Biochemist: The target is a bacterial glycosidase.

Target sequence: MKGKYARLDRPIGNGIGSIWISYSDDLIYWGHSKAVITPRPGYWDSYRIGASVPPIKTDKGWLEIYHGVRMTASGPIYHAGSVLLDLEDPSKIVARCDGPILSPRENYERVGDVNNVVFASGAIVEEDRTIKVYYGSADTSICMAMGDLDELIDRTYNG

Starting minibinder sequence: SLFRRPEQLTREEAAEEAIRSVRRSYSSHGFSVELKFIQPDGRYLILIFRIQSPDGSTAYIIFVFDLRKPRLLPFDHPGLFRFSS

Computed backbone of the complex, before any changes:
């Protein structure tokens, strides 16, 4: 039987980097593992995906901000994406944004020790429902971007 | 468009926000969160948090913060959350 705790991670596996869920009753023993969020051929996250932050509970689902990679002729590009998981069965995707929610745009995101990296590493939702996303920028600095949580939820369903 | 005000953080700000991010993330799931150790290891800062569920279940979450190329990379329980099915 699934426990009352879940975790999202990227276990070592063959081929594609995907985010898996596993469950626990006691935070000690984990089981019932399965893949939840996988790369999508033809999309910005087609090469590999990794979990970055704990999901945020919303009335529309568990909001997970993750990083995804697209391989291009000039190398990999790291973006952030969003997905909503079912509140009662967090192994089920109820919405996934078609495009990235953050991409390398600023010079300090495009050029650095590793070019073209937005690597989501944390998020905070404030009382006014502002979402702050913290991310590594070209492996050189940490950046923060602010947005509206409700707008992000809507984009995740519709974009 | 979705995000309007990117800003770069100093190392001190980034470390403080990493700690605040971890506290907010796990406390929003009903855990109590305690920073147990800050352990510098050369270029890295290792952060160890103890989280505890209201029913007494506990876990430790380890973050490695690179002081030269800051990234927050949780160990053992990335994306950990409490839910009911």
């Amino acid at each position: 039987m699934k426990g009352k705790y879940a975790r999202l991670d990227r276990p070592i596996g063959n081929g594609i980097g995907s985010i898996w869920i596993s469950y626990s009753d006691d935070l000690i023993y984990w089981g019932h593992s399965k893949a939840v969020i996988t790369p999508r051929p033809g999309y910005w996250d087609s090469y590999r995906i990794g979990a970055s932050v704990p999901p945020i509970k919303t009335d529309k689902g568990w909001l997970e901000i993750y990083h995804g990679v697209r391989m291009t002729a000039s190398g990999p590009i790291y973006h952030a994406g969003s997905v909503l998981l079912d509140l009662e069965d967090p192994s089920k995707i109820v919405a996934r944004c078609d495009g990235p929610i953050l991409s390398p745009r600023e010079n300090y995101e495009r050029v650095g020790d590793v070019n073209n990296v937005v690597f989501a590493s944390g998020a905070i939702v404030e009382e006014d429902r502002t979402i702050k996303v913290y991310y590594g920028s070209a492996d050189t600095s940490i950046c923060m971007a602010m947005g509206d949580l409700d707008e992000l939820i809507d984009r995740t369903y519709n974009g | 468009s979705l995000f309007r005000r990117p800003e770069q953080l100093t190392r001190e700000e980034a470390a403080e926000e990493a700690i605040r991010s971890v506290r907010r993330s796990y406390s929003s799931h009903g855990f109590s969160v305690e920073l147990k150790f800050i352990q510098p290891d050369g270029r890295y800062l290792i952060l160890i948090f103890r989280i505890q569920s209201p029913d007494g279940s506990t876990a430790y979450i380890i973050f490695v913060f690179d002081l030269r190329k800051p990234r927050l990379l949780p160990f053992d329980h990335p994306g950990l959350f409490r839910f009911s099915s």

Structural biologist: The complexes are modelled, so structures and binding outcomes alike are predictions rather than measurements.

Biochemist: I only want mutants predicted to improve binding. Does Phe31Met in the binder qualify?

Structural biologist: It doesn't; predicted binding goes down. This loop residue rests against target Tyr5. Methionine does too, but binder Tyr26 loses touch with target Pro54. A flat ring may suit the tyrosine better than a flexible chain, and we keep the parent sequence.

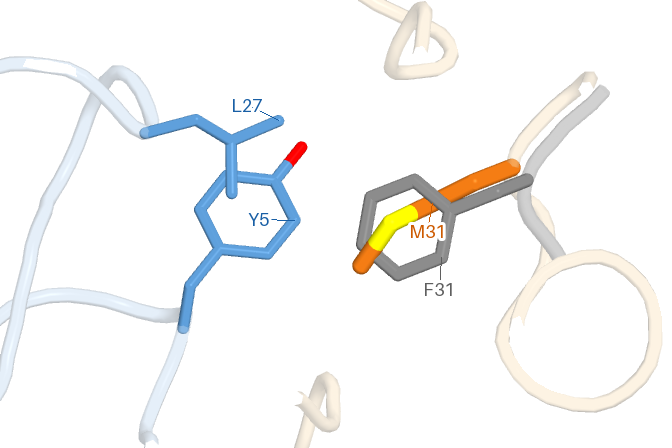
Phe31Met beside target Tyr5 and Leu27, with the old side chain gray, the new one orange and target residues blue. Throughout, dashed lines are the polar contacts of just the one model drawn; the discussion ignores those that don't recur across predictions.

Biochemist: Is the Ser57Ala mutant a stronger binder?

Structural biologist: No, it's predicted to bind about as well. In the fourth strand, either residue lies against target Tyr5, Asp26 and Leu27, so the hydroxyl seems dispensable. With no gain, serine stays.

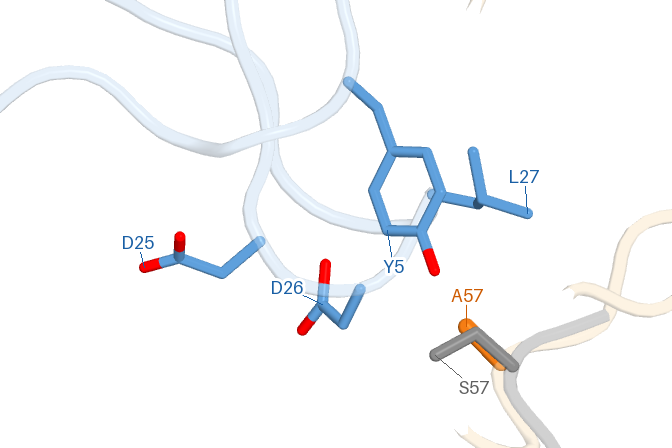
Ser57Ala with target Tyr5, Asp25, Asp26 and Leu27.

Biochemist: Does Arg4Lys bind more tightly than the parent sequence?

Structural biologist: No, modelled binding is essentially unchanged, so arginine stays. This loop position hydrogen-bonds to target Met146 backbone to backbone, which either residue can do.

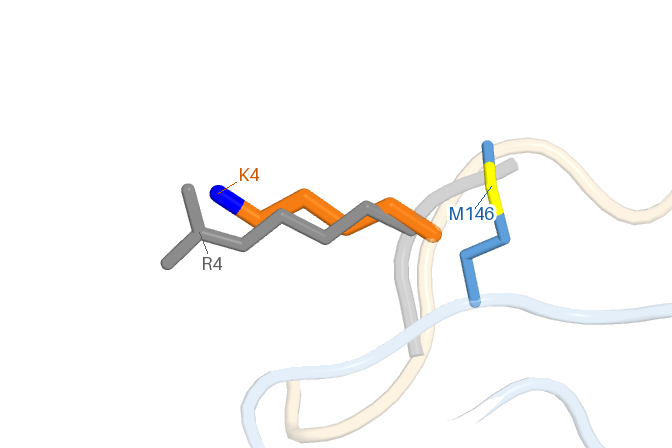
Arg4Lys beside target Met146.

Biochemist: Would Phe31Leu count as an affinity-maturing change?

Structural biologist: No, it erodes predicted affinity. Leucine still meets target Tyr5, but binder Asp55 loses its hydrogen bond to that tyrosine, and binder Phe81 comes away from target Leu8. With methionine also falling short, hydrophobicity alone appears insufficient here.

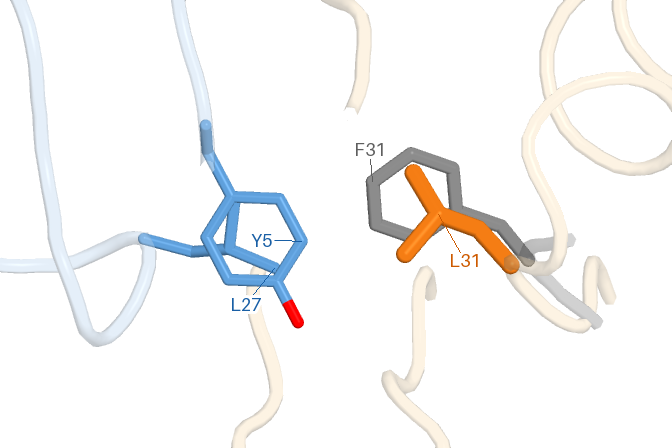
Phe31Leu with target Tyr5 and Leu27.

Biochemist: Does combining Leu2Ile, Arg5Met and Pro70Lys qualify as an improvement?

Structural biologist: It doesn't; predicted binding drops sharply. All three sit in loops. Isoleucine keeps leucine's contacts with target Leu152 and Arg155 but loses Ile101 and Glu151. Position 5 has no lasting contact either way. Lys70 keeps target Ile142 but loses Ser141, and binder Lys69 loses its salt bridge to target Asp113. This mutant can't apportion the blame.

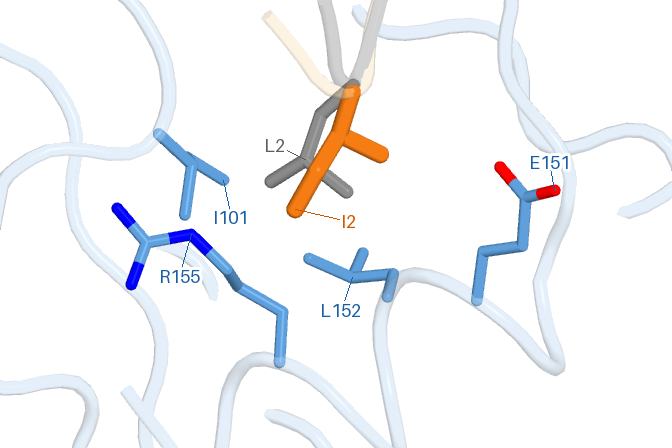
Leu2Ile with target Ile101, Glu151, Leu152 and Arg155.

Biochemist: Is Pro70Lys alone a stronger binder?

Structural biologist: No, it's predicted to be weaker. Lysine keeps proline's contacts with target Ser141 and Ile142 and adds Thr140, yet binder Lys69 again loses its bridge to target Asp113. In this parent sequence, proline's rigidity may help position its neighbour.

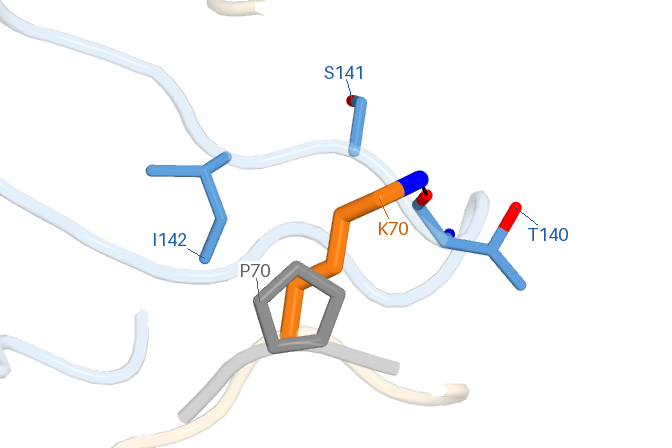
Pro70Lys with target Thr140, Ser141 and Ile142.

Biochemist: Does Arg82Glu bind the target more tightly?

Structural biologist: No; computed binding is weaker. Arginine, in the fifth strand, lies against target Tyr5, whereas glutamate only grazes Lys4, Tyr5 and Trp62. The shorter, negative side chain probably covers the tyrosine ring less well.

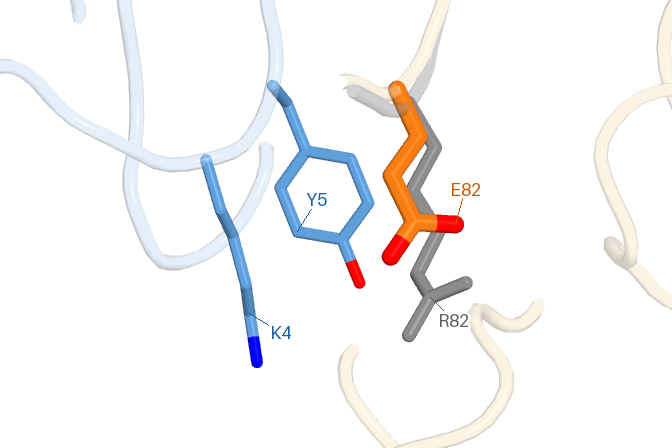
Arg82Glu beside target Lys4 and Tyr5.

Biochemist: Would Ala59Ser mature affinity?

Structural biologist: No, expected affinity falls. Both residues touch target Leu27 from the fourth strand, so the contacts don't explain it. A hydroxyl may be costly against that nonpolar side chain.

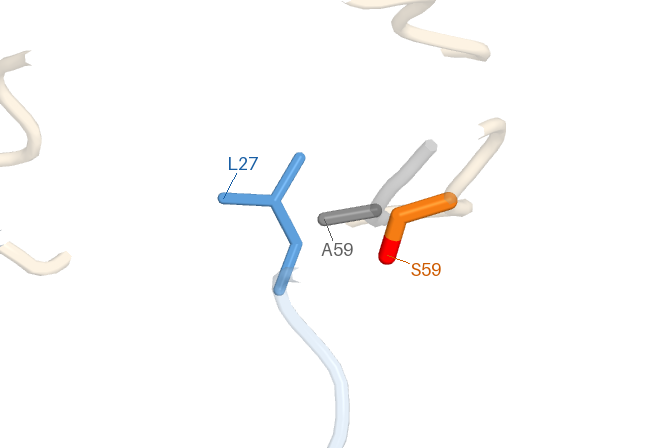
Ala59Ser beside target Leu27.

Biochemist: Do Lys69Glu, Pro78Thr and Phe83Trp together make the cut?

Structural biologist: They don't; predicted binding goes far down. Among these loop changes, Glu69 gives up the bridge to target Asp113 and puts negative charge beside target Asp139. Thr78 trades a backbone hydrogen bond with target Leu8 for a bond to the Ser52 backbone. Trp83 keeps most of phenylalanine's contacts. Repulsion is a plausible contributor, but no change is isolated.

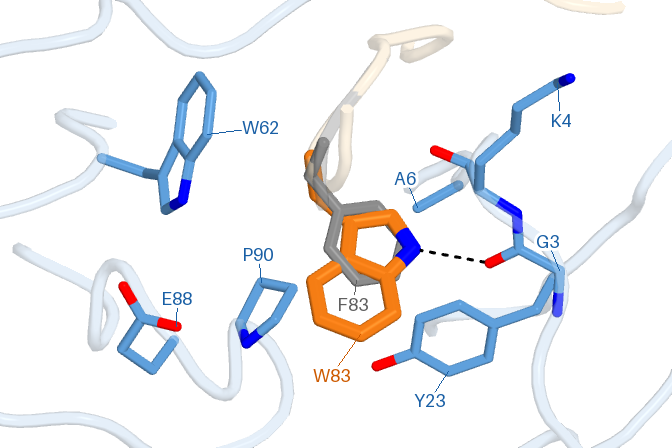
Phe83Trp among target residues including Lys4, Tyr23, Trp62 and Pro90.

Biochemist: Is the His29Gln mutant a stronger binder?

Structural biologist: Yes, it's predicted to be stronger. Histidine, in the first helix, touches target Trp62 and hydrogen-bonds to the backbone of target Pro55. Glutamine has no consistent partner in this model, so the contacts leave the gain unexplained. Gln29 joins the parent sequence.

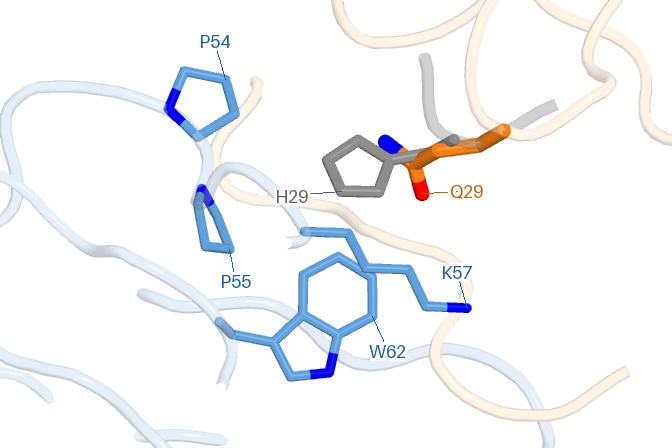
His29Gln with target Pro54, Pro55, Lys57 and Trp62.

Biochemist: With Ala14Phe, His77Glu and Gly79Tyr, is binding tighter than for that new parent sequence?

Structural biologist: Yes, modelled binding is tighter. In the first helix, Phe14 adds target Tyr134 to alanine's contact with Ile142. In the loop before the fifth strand, Glu77 forms a salt bridge with target Arg7, which histidine only brushes. Tyr79 keeps glycine's backbone bond to target Leu8 and spreads its ring over Leu8 and the stretch from Ala51 to Pro54. Extra buried surface and charge pairing could both help, though no single change can take the credit. All three carry forward.

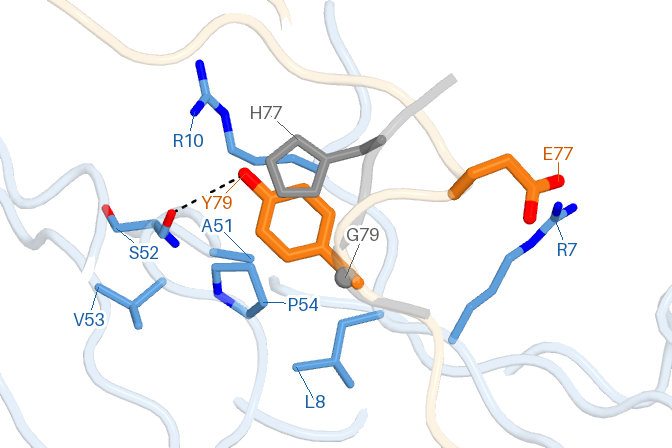
Gly79Tyr and His77Glu with target Arg7, Leu8, Arg10 and Ala51 through Pro54.

Biochemist: Would Ala18Leu be affinity-maturing?

Structural biologist: No, it lowers predicted affinity. Neither residue at this helix position holds a target contact, and binder Ser21 even gains one with target Ile124. The interface offers no explanation; leucine might crowd the binder's own fold.

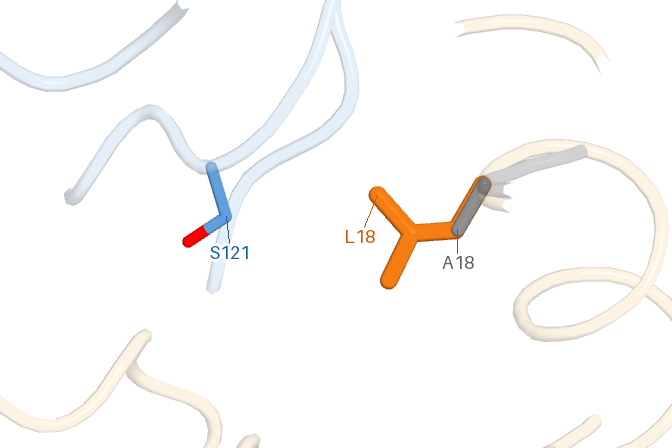
Ala18Leu with target Ser121.

Biochemist: Does Phe83Trp by itself qualify as a gain?

Structural biologist: It doesn't; predicted binding falls steeply. Phenylalanine nestles among target Gly3 through Ala6, Tyr23, Trp62, Glu88 and Pro90. Tryptophan retains only the Tyr5 contact and the backbone bond to Lys4. It does occupy that pocket in the earlier triple mutant, which also fares badly, so I infer that the larger ring can enter but fits poorly.

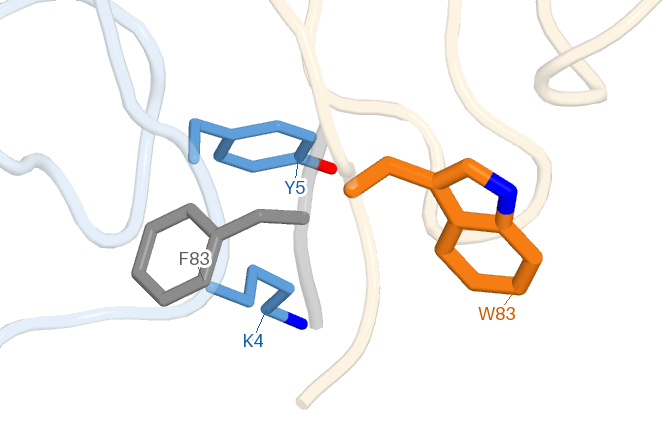
Phe83Trp beside target Lys4 and Tyr5, with the old binder laid onto the new pose.

Biochemist: Is Thr58Met a stronger binder?

Structural biologist: No, it's expected to bind about as well. Both residues merely skim target Asp26 and Leu27 from the fourth strand, so the extra length apparently finds nothing to grip. Threonine stays.

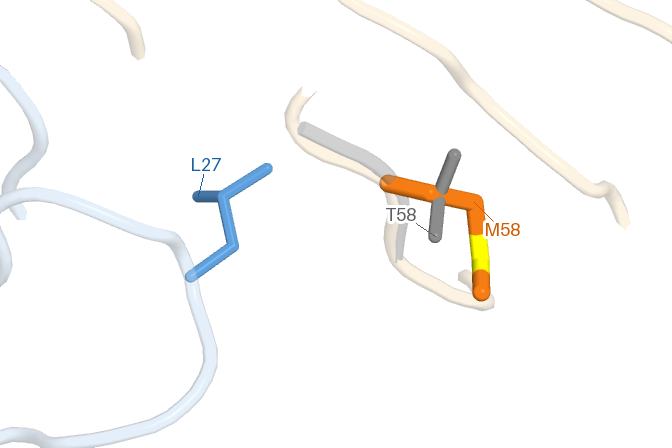
Thr58Met beside target Leu27.

Biochemist: Does the mutant with Pro6Lys, Arg20Ser and Phe81Lys bind more tightly?

Structural biologist: No; predicted binding is far weaker, and the binder shifts on the target. Lys6, in a loop, adds salt bridges to target Glu106 and Glu109 where proline simply touches Glu106. But Ser20, in the helix, loses arginine's bridge to target Glu126 and contact with Ile124. Lys81, in the fifth strand, loses the backbone bond to target Ala6 and the packing against Ala6, Leu8, Pro55, Trp62 and Pro90. A charge probably suits that hydrophobic patch poorly, though the effects can't be separated.

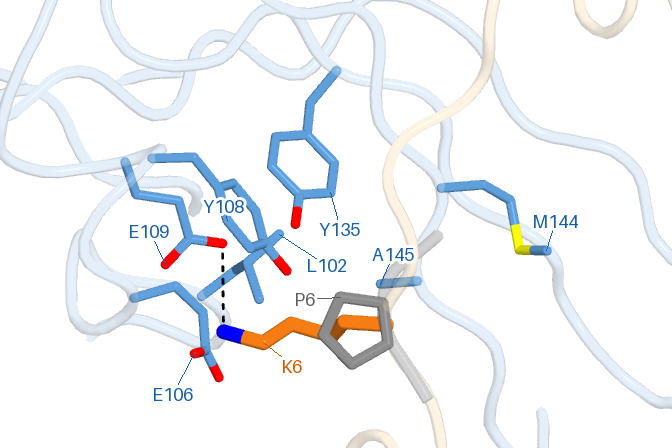
Pro6Lys among target residues including Glu106, Glu109 and Ala145.

Biochemist: Would Ser57Asn count as affinity maturation?

Structural biologist: No, computed affinity stays flat. Asparagine keeps serine's contacts with target Asp26 and Leu27 and adds packing and a hydrogen bond with Tyr5. That bond may only repay the cost of shedding water. Serine stays.

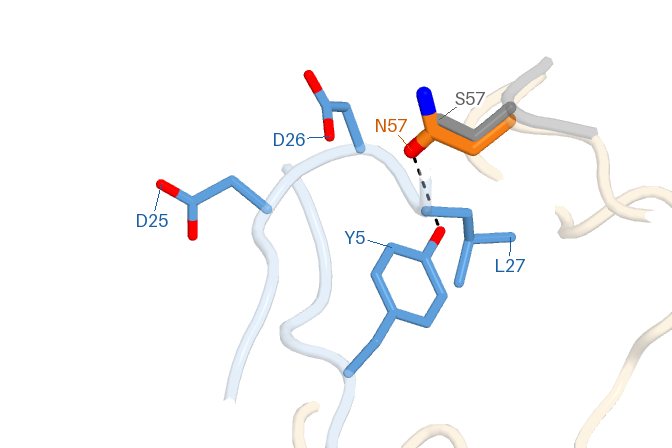
Ser57Asn with target Tyr5, Asp25, Asp26 and Leu27.

Biochemist: Do Asp55Glu, Ser57His and Phe83Tyr together earn a place?

Structural biologist: They don't; predicted binding is flat. Glu55, in a loop, keeps the hydrogen bond to target Tyr5 but loses the salt bridge to Lys4. His57 adds hydrogen bonds to target Tyr5 and the Met1 backbone, while Tyr83 fills much the same pocket as phenylalanine. Gains and losses may cancel.

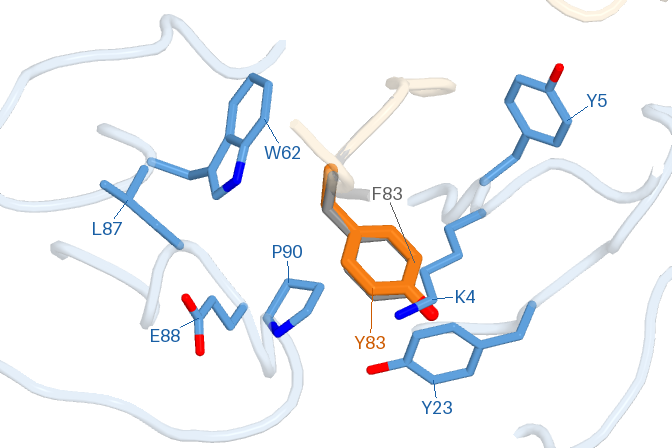
Phe83Tyr among target residues including Tyr5, Tyr23, Trp62 and Pro90.

Biochemist: Is the mutant with Pro70Lys, Asp76Ser and Leu80Ile stronger?

Structural biologist: No, it's predicted to bind about as well, so the parent sequence stands. Lys70 matches proline's contacts with target Asp139 through Ile142. Ser76, in a loop, loses a salt bridge to target Arg7, and Ile80, in the fifth strand, keeps target Trp30 but loses Arg7 and Leu27. The contacts don't explain why those losses are tolerated. Pro70Lys is harmful alone in the starting sequence, so its cost may depend on context.

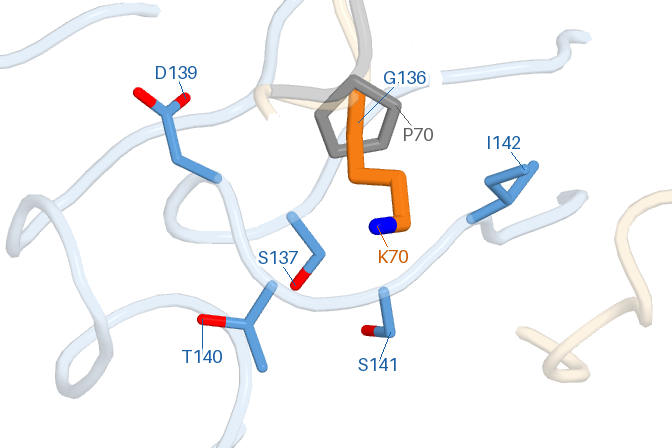
Pro70Lys with target Gly136, Ser137 and Asp139 through Ile142.

Biochemist: Which design is best overall?

Structural biologist: The one carrying Ala14Phe, His29Gln, His77Glu and Gly79Tyr, which is predicted to bind far better than the start, with a confidently modelled interface.

Final sequence: SLFRRPEQLTREEFAEEAIRSVRRSYSSQGFSVELKFIQPDGRYLILIFRIQSPDGSTAYIIFVFDLRKPRLLPFDEPYLFRFSS

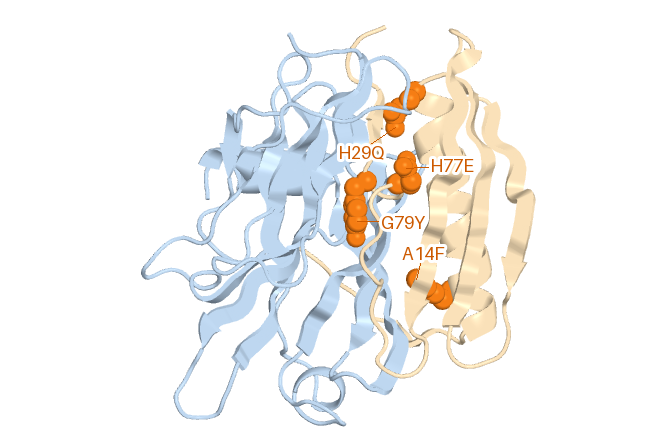
The final complex, with the target pale blue, the binder pale orange and side chains that differ from the start as orange spheres.

Biochemist: What does this target want from a binder?

Structural biologist: The predictions favor backbone pairing reinforced by well-fitted hydrophobic side chains. Binder residues 4, 7 and 9 pair with target Met146, Met144 and Ile142, with binder Leu2, Phe3 and Leu9 packing nearby. Binder residues 79, 81 and 83 pair with target Leu8, Ala6 and Lys4, setting the rings of Phe81 and Phe83 against target Trp62 and Pro90. Complementary charges surround these anchors: binder Arg20 and Arg24 meet target Glu126, and binder Lys69 and Arg71 meet target Asp139.

On the binder, they also favor phenylalanine at 31, alanine at 18 and 59, arginine at 82, glutamine at 29 and, as a set, Phe14, Glu77 and Tyr79. Proline is the safer choice at 70, while positions 4, 57 and 58 tolerate the changes tried without benefit. They argue against tryptophan at 83, methionine or leucine at 31, leucine at 18, serine at 59 and glutamate at 82. Less certainly, because the evidence comes from combined changes, they disfavor a negative charge at 69 and lysine in place of the ring at 81.